# Antibody Fv variants against the YueH-like protein of Anoxybacillus

Our target is the YueH-like protein from Anoxybacillus, whose residues carry no prefix: MKIRKTMIDSPSLQQNVYIYENKKEQYIVVAIPYLEWSIHVTYDDLANIELRLQQSLANVLDEEHVLPLAMKLAQWMREM

We start from this Fv, with its heavy (H:) and light (L:) chains each numbered sequentially: VH: QVQLVQSGAEVKKPGASVKVSCKASGYTSDFAVINWMRQAPGQGLEWMGWIFTDGGDYTYADKFQGRVTFTLDTSISTAYMELSRLRSDDTAVYYCARYEFSKSGRYIAYWGQGTLVTVSS VL: DVVMTQSPLSLPVTLGQPASISCRSSQSLRFSKSIYALHWYLQKPGQSPQLLIYLASNRYSGVPDRFSGSGSGTDFTLKISRVEAEDVGVYYCMQDLHSPPTFGQGTKLEIK

Predicted complex (target, then binder):
């Protein structure tokens, strides 16, 4: 499991992002406690992961912050 | 309004390295994605990779793996691209460029003026 | 990688006449329902590229309304209703939905 840090919607505060990968079952879970948000994705979903992240994050985050965060999370997932 | 100002033209010999700087002014976001592209004379545009200004995470295009390094100096709002083991076919104009983000998506809206790197013996 | 194919590659146009440039991608560029991650750039002689149209059909700030973009899926078009001398340069389509981002080969617009 990896713990990453990123700014989300405040320039002065970084937030923890928890990334768990299960290679046997071929899925990734990402959790951001600050947003009370998590997502479960399979390896099949990674090709379209930015769109899926955008749709999910839009429920918990203002529109101007959604896409930058989705890009960063997608990159981190692909690095696993 | 974001402006990207790059370092000046460089002439290098084969086997050398070059480091191009890209300084942002009018920076309006704590988060940005700086892309690097190049354009050989009379040729099209080629993506080299990107770096996230928040934390310095990066991706290099496969073609440049092992020869390119992206770095940041956030204290002066500057990104760097270093290309090593230069060859004559690395002669190109190198661009930094930045995404703009909107409700509907992302698009590269801000380009530096370009830095000509000439590799010749 | 997603291949972006532009047509034509050379486009001589008489001043005041319309121009049309086609861009086809090897994969769908649909980001969401009606949003496509396809962008158009103009590189004027001696200049860096400048954004004209983003997300297939939106004119970027300061771009004249004689420029328009359309298309969906894999087929996209940039149109100039009346070509002016300042429109000379190379036009690129670009996709950034699929990694890595890729550009078309360019279309050189010239006044004949």
């Amino acid at each position: 499991m990896k713990i990453r840090k990123t700014m989300i919607d405040s320039p002065s505060l970084q937030q923890n992002v928890y990334i768990y990968e299960n290679k046997k079952e071929q899925y990734i879970v990402v959790a951001i406690p600050y947003l009370e948000w998590s997502i479960h994705v399979t390896y099949d979903d990674l090709a379209n992961i930015e769109l899926r992240l955008q749709q999910s994050l839009a429920n918990v985050l203002d529109e101007e912050h959604v896409l930058p965060l989705a890009m960063k999370l997608a990159q981190w997932m692909r690095e696993m | 309004q974001v402006q990207l100002v790059q370092s000046g033209a460089e002439v290098k010999k084969p086997g050398a390295s070059v480091k191009v700087s890209c300084k942002a002014s009018g920076y309006t976001s704590d988060f940005a994605v700086i892309n690097w592209m190049r354009q050989a004379p009379g040729q099209g545009l080629e993506w080299m990779g990107w770096i996230f200004t928040d934390g310095g995470d990066y991706t290099y295009a496969d073609k440049f793996q092992g020869r390119v390094t992206f770095t940041l100096d956030t204290s002066i709002s500057t990104a760097y691209m270093e290309l090593s083991r230069l060859r004559s076919d690395d002669t190109a104009v190198y661009y930094c460029a930045r995404y703009e983000f909107s409700k509907s998506g992302r698009y590269i809206a801000y380009w530096g003026q370009g830095t000509l790197v000439t590799v010749s013996s | 990688d997603v291949v972006m194919t532009q047509s034509p590659l050379s486009l001589p146009v008489t001043l005041g006449q319309p121009a049309s440039i086609s861009c086809r991608s090897s994969q769908s560029l649909r980001f969401s329902k009606s949003i496509y991650a396809l962008h158009w750039y103009l590189q004027k002689p001696g200049q860096s590229p400048q954004l004209l149209i983003y997300l297939a059909s939106n004119r970027y700030s300061g771009v004249p309304d004689r420029f328009s973009g359309s298309g969906s899926g894999t087929d996209f078009t940039l149109k100039i209703s009346r070509v002016e001398a300042e429109d000379v340069g190379v036009y690129y389509c670009m996709q950034d939905l699929h990694s890595p981002p890729t550009f078309g080969q360019g279309t050189k617009l010239e006044i004949k």

Every structure here, and every verdict on whether binding rises, falls or holds, is computed rather than measured.

1. We begin with H:F31H and H:Y58T. Seemingly, this variant's predicted affinity is far higher than the starting design's. In CDR-H1, the phenylalanine lies against the target's helical residues P68 and K72, while histidine keeps P68 and trades K72 for the loop residue M7. In CDR-H2, position H:58 hydrogen-bonds to Q75 through its backbone with either side chain. We can't divide the credit, and both substitutions enter our best version so far, which I'll call the working design.

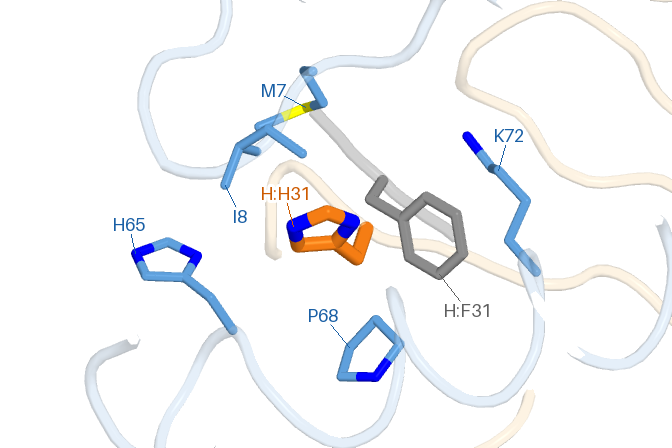
H:F31H, with the old side chain gray, the new one orange, and target residues M7, I8, H65, P68 and K72 blue. These views use one predicted model apiece and draw its polar contacts as dashes; a bond that most other predictions lack is treated as absent in the text.

2. Next door, we have H:D30I. The model says it strengthens the interface. Aspartate touches M7 and P11, whereas isoleucine also covers D9 and S10. Its neighbor H:H31 exchanges M7 for I8, packing against that residue and hydrogen-bonding to its backbone. An uncharged side chain plausibly settles more easily on a loop containing the acidic D9. We carry H:D30I forward.

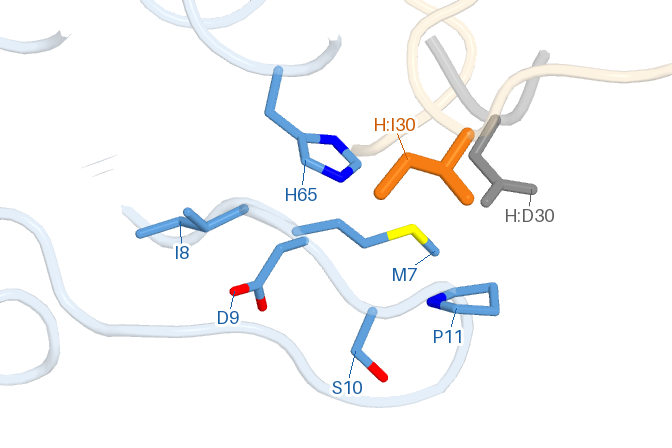
H:D30I beside the target loop from M7 to P11.

3. Now take H:F52Y in CDR-H2 with H:S102R in CDR-H3. If I had to sum up the prediction in two words, they'd be "much worse." H:F52 rests on M71 and K72, and H:S102 only grazes L67. The variant can't be placed reliably on the target, so we have no new contacts to read. Either the added hydroxyl or the bulky charge could be responsible, and we keep neither.

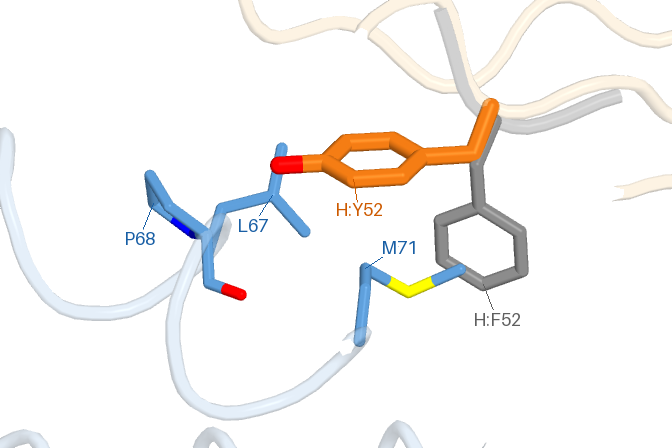
H:F52Y with target residues L67, P68 and M71.

4. This step pairs H:F52L with L:F31Y in CDR-L1. With these two, computed binding comes out far weaker than for the working design. Beforehand, the heavy-chain ring contacts M71 and K72, and the light-chain ring contacts E50 and L51. Afterward there is no trustworthy structure, and this step alone can't assign blame. The working design stands.

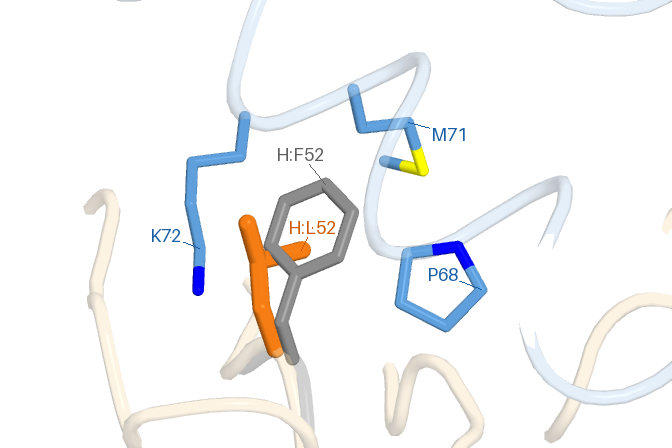
H:F52L with target residues P68, M71 and K72.

5. Consider H:I30N together with H:W50M in CDR-H2. Relative to the working design, they make the Fv a much poorer predicted binder. Asparagine retains only P11 from isoleucine's stretch of loop. Methionine touches M71 and Q75 but lacks tryptophan's hydrogen bond to Q75. Elsewhere, H:H31 stops packing against I8, and H:D54 loses hydrogen bonds to Q14 and the M7 backbone. A new hydrogen bond from H:T59 to E79 and a salt bridge from H:K103 to E63 apparently don't compensate, so we drop the pair.

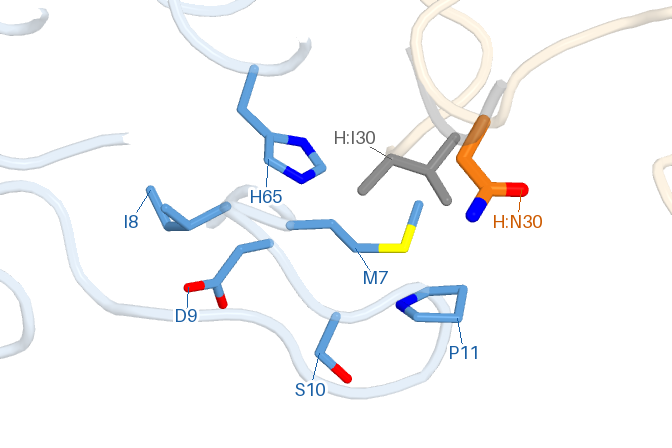
H:I30N alongside target residues M7 through P11.

6. What about H:H31Y? Basically, it pushes predicted binding downward. Histidine contacts I8 and P68 and hydrogen-bonds to the I8 backbone, while tyrosine touches only M7. My inference is that the compact, polar ring fits between loop and helix better than a larger aromatic one. Histidine stays.

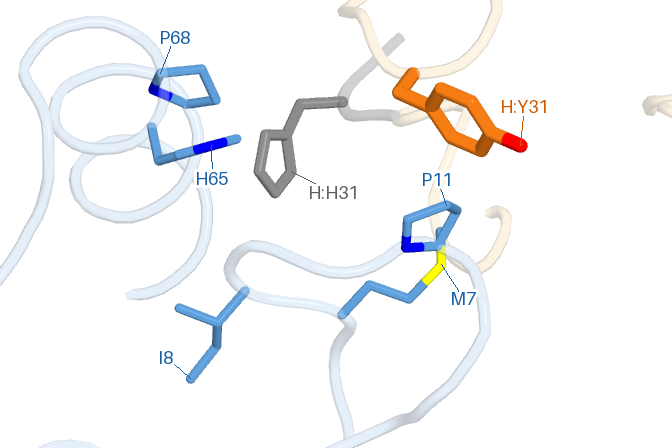
H:H31Y among target residues M7, I8, P11, H65 and P68.

7. We turn to H:D57M in CDR-H2. This variant's modelled affinity appears far lower than the working design's. Although it sits near the like-charged E79, aspartate forms a salt bridge with R4 and both touches and hydrogen-bonds to W76. Methionine yields no dependable binding geometry, perhaps because it can't replace those polar interactions. We retain aspartate.

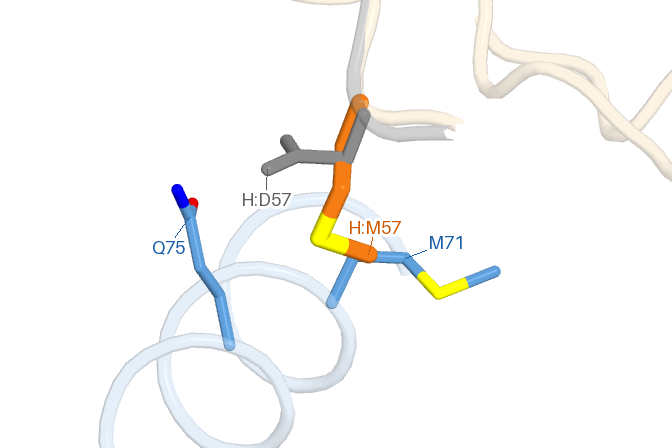
H:D57M with target residues M71 and Q75.

8. In CDR-H3, we try H:K103R. The model says it leaves the interface about as strong as before. Both residues lie against E63 and hydrogen-bond to Q54 through their backbone. Arginine adds a salt bridge with E63, but charge pairs often gain little once the cost of shedding water is paid, which may be the case here. The working design keeps lysine.

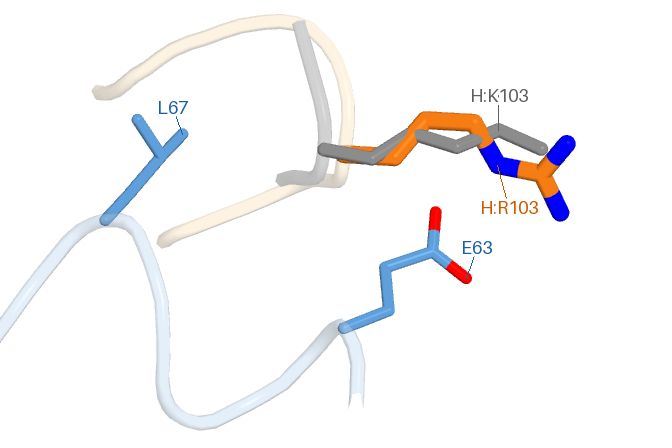
H:K103R near target residues E63 and L67.

9. In the same loop come H:F101W and H:R106I. My short summary of the prediction is "far worse." H:F101 covers the hydrophobic patch of L67, P68 and M71, while H:R106 leans on M71 and forms a salt bridge with E50. No convincing complex emerges for the variant. Tryptophan may crowd the patch, and isoleucine can't pair with a charge, but we can't separate those effects. Neither goes forward.

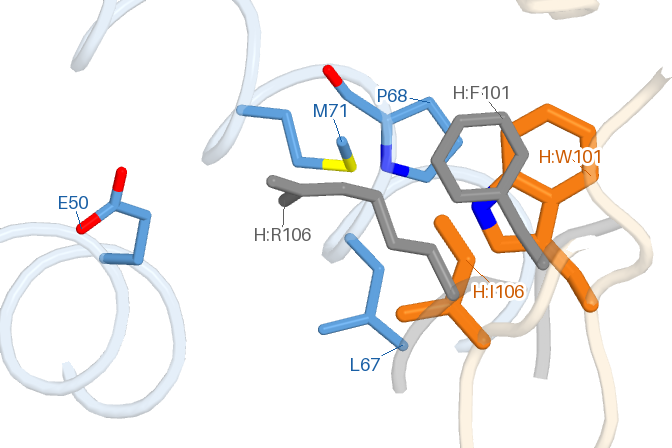
H:F101W and H:R106I with target residues E50, L67, P68 and M71.

10. Here we combine H:I30F and H:F52W. With them, predicted binding ends up much weaker than for the working design. Phenylalanine keeps isoleucine's contacts and adds I8 and H65. Tryptophan keeps M71 and K72, adding P68 and a hydrogen bond to Q75. H:H31 does lose its packing against I8, but the contacts don't really explain so large a drop. Touching more of the target is no guarantee of a better fit, and we set both aside.

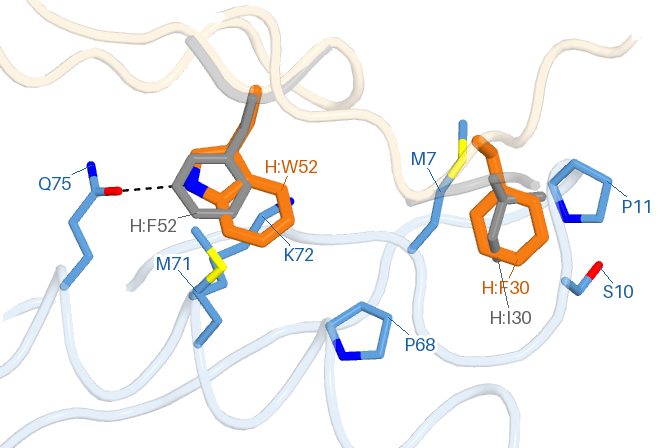
H:I30F and H:F52W with target residues M7, S10, P11, P68, M71, K72 and Q75.

11. Our next substitution is H:D57S. Relative to the working design, it is expected to make a far poorer binder. Aspartate's links to R4 and W76 give way to a complex too uncertain to interpret. Since small, polar serine fares badly just as methionine does, the carboxylate itself probably matters. H:D57 remains.

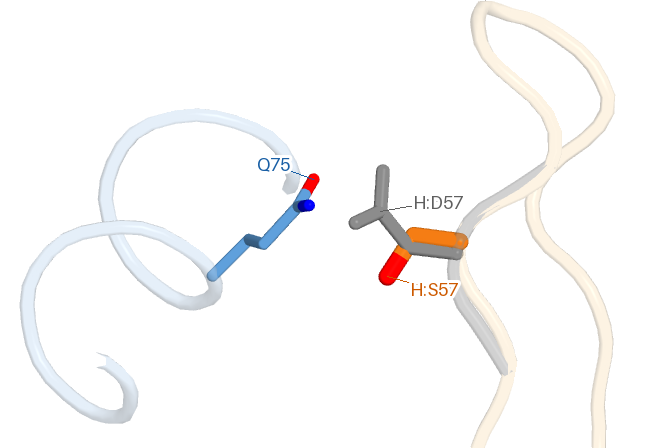
H:D57S with target residue Q75.

12. Back in CDR-H3, take H:S102Y with H:R106D. Essentially, they push computed binding sharply downward. Serine merely brushes L67, arginine engages E50 and M71, and their replacements can't be located with confidence. Aspartate could repel E50, or tyrosine could be too bulky, but neither is tested alone. We leave both behind.

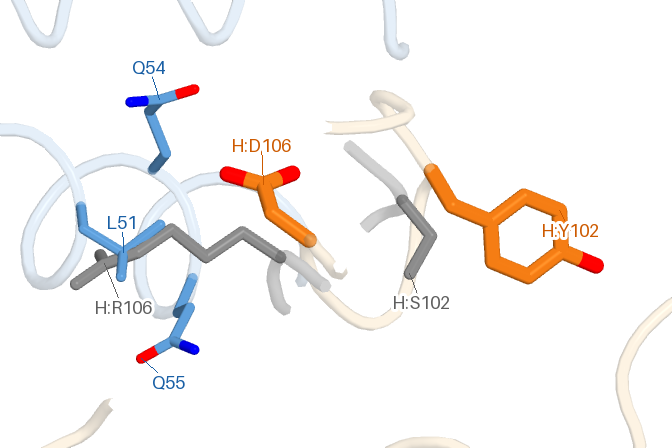
H:S102Y and H:R106D with target residues L51, Q54 and Q55.

13. Now we look at H:F52I by itself. Its predicted affinity is, it seems, far below the working design's. Phenylalanine's seat on M71 and K72 is replaced by no credible arrangement. Every variant that changes H:F52 fares much worse, though only this one isolates the position. I suspect the site prefers a flat, nonpolar ring of just this size, and phenylalanine stays.

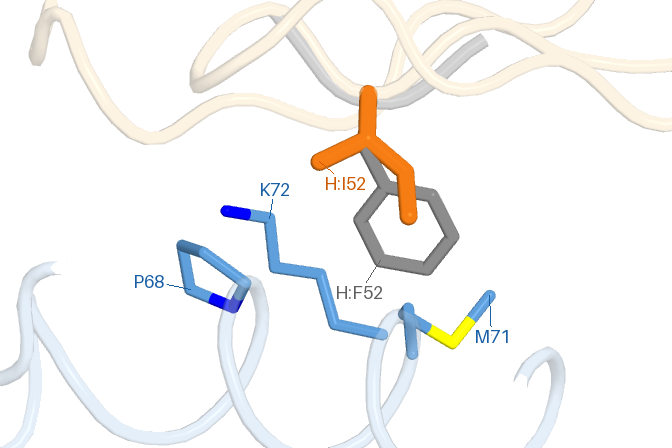
H:F52I with target residues P68, M71 and K72.

14. We return to CDR-H1 for H:H31K. According to the model, it greatly weakens the interface. Histidine spans I8 and P68, whereas the lysine variant has no reliable placement. Lysine can donate hydrogen bonds too, but a long, charged chain is presumably a poor stand-in for a compact ring. The working design is unchanged.

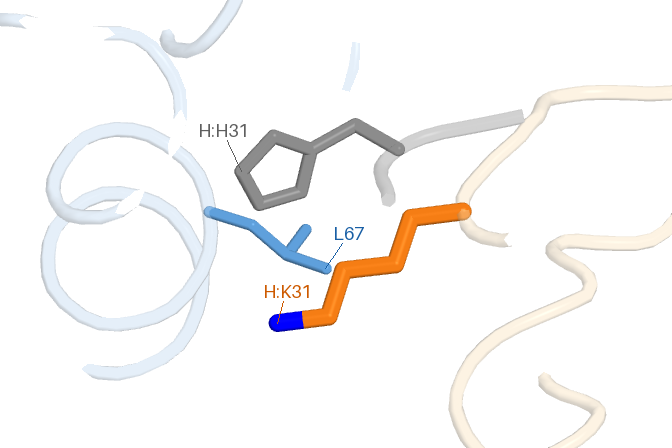
H:H31K with target residue L67.

15. On the light chain, we try L:F31Y alone. In a word, the prediction is "better." Tyrosine preserves the ring's contacts with E50 and L51, reaches Q54, and hydrogen-bonds to both Q54 and the L51 backbone. The hydroxyl seems to find polar partners on this helix without sacrificing packing. That also points to H:F52L as the likely problem in step 4. L:F31Y joins the working design.

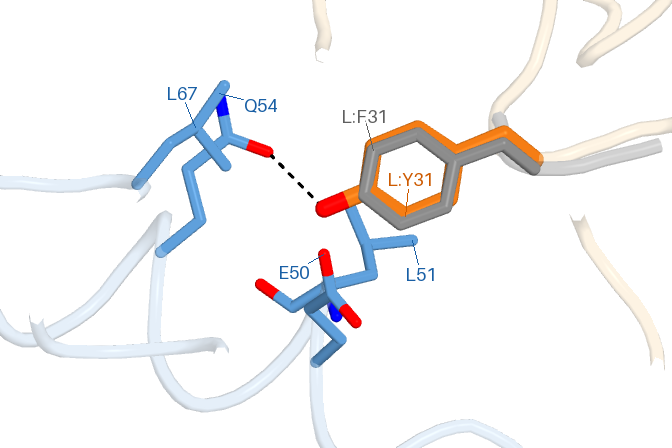
L:F31Y beside target residues E50, L51, Q54 and L67.

16. In CDR-H2, we try H:W50F. With it, modelled binding comes out about equal to the working design's. Phenylalanine still meets M71 but gives up the hydrogen bond to Q75, and L:Y31 no longer packs against Q54. So tryptophan's hydrogen bond looks dispensable, at least while an aromatic ring remains. With no clear gain, we keep tryptophan.

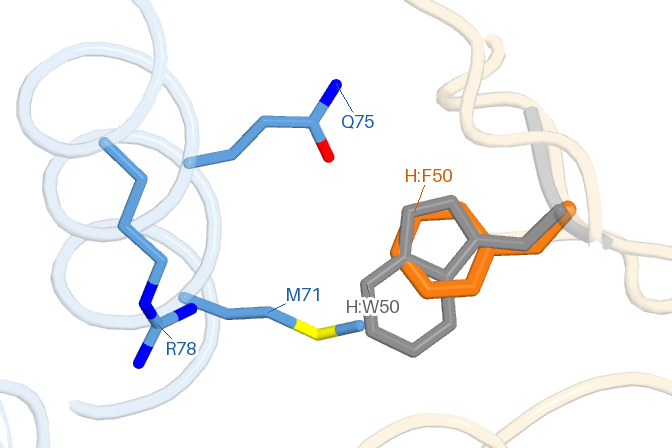
H:W50F near target residues M71, Q75 and R78.

The best design overall comes from step 15, carries H:D30I, H:F31H, H:Y58T and L:F31Y, and is predicted to bind far better than the start: VH: QVQLVQSGAEVKKPGASVKVSCKASGYTSIHAVINWMRQAPGQGLEWMGWIFTDGGDTTYADKFQGRVTFTLDTSISTAYMELSRLRSDDTAVYYCARYEFSKSGRYIAYWGQGTLVTVSS VL: DVVMTQSPLSLPVTLGQPASISCRSSQSLRYSKSIYALHWYLQKPGQSPQLLIYLASNRYSGVPDRFSGSGSGTDFTLKISRVEAEDVGVYYCMQDLHSPPTFGQGTKLEIK

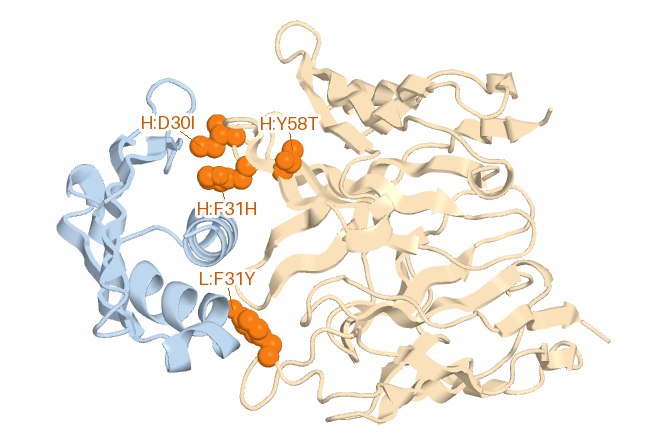
The whole final complex, with the target pale blue, the binder pale orange, and side chains that differ from the start as orange spheres.

So what does this target want? The predictions favor a largely aromatic cluster around M71, supplied by H:V33, H:W50, H:F52, H:Y99 and H:F101. Phenylalanine is preferred at H:52, while H:50 accepts tryptophan or phenylalanine. Along the loop from M7 to P11, they favor nonpolar isoleucine at H:30 and a compact, hydrogen-bonding histidine at H:31.

Around that center, they favor aspartate at H:57, facing R4 and W76, and tyrosine at L:31, facing L51 and Q54. The modelled interface also pairs H:D54 with K72 and H:R106 with E50, and holds Q75 through H:T59 and the backbone of H:T58, though no step tests these individually. Lysine and arginine serve about equally at H:103.

The predictions argue against removing the carboxylate at H:57, replacing the ring at H:52, or putting tyrosine or lysine at H:31. On the evidence of paired substitutions only, they also suggest caution about losing arginine at H:106 or adding bulk at H:30, H:101 and H:102.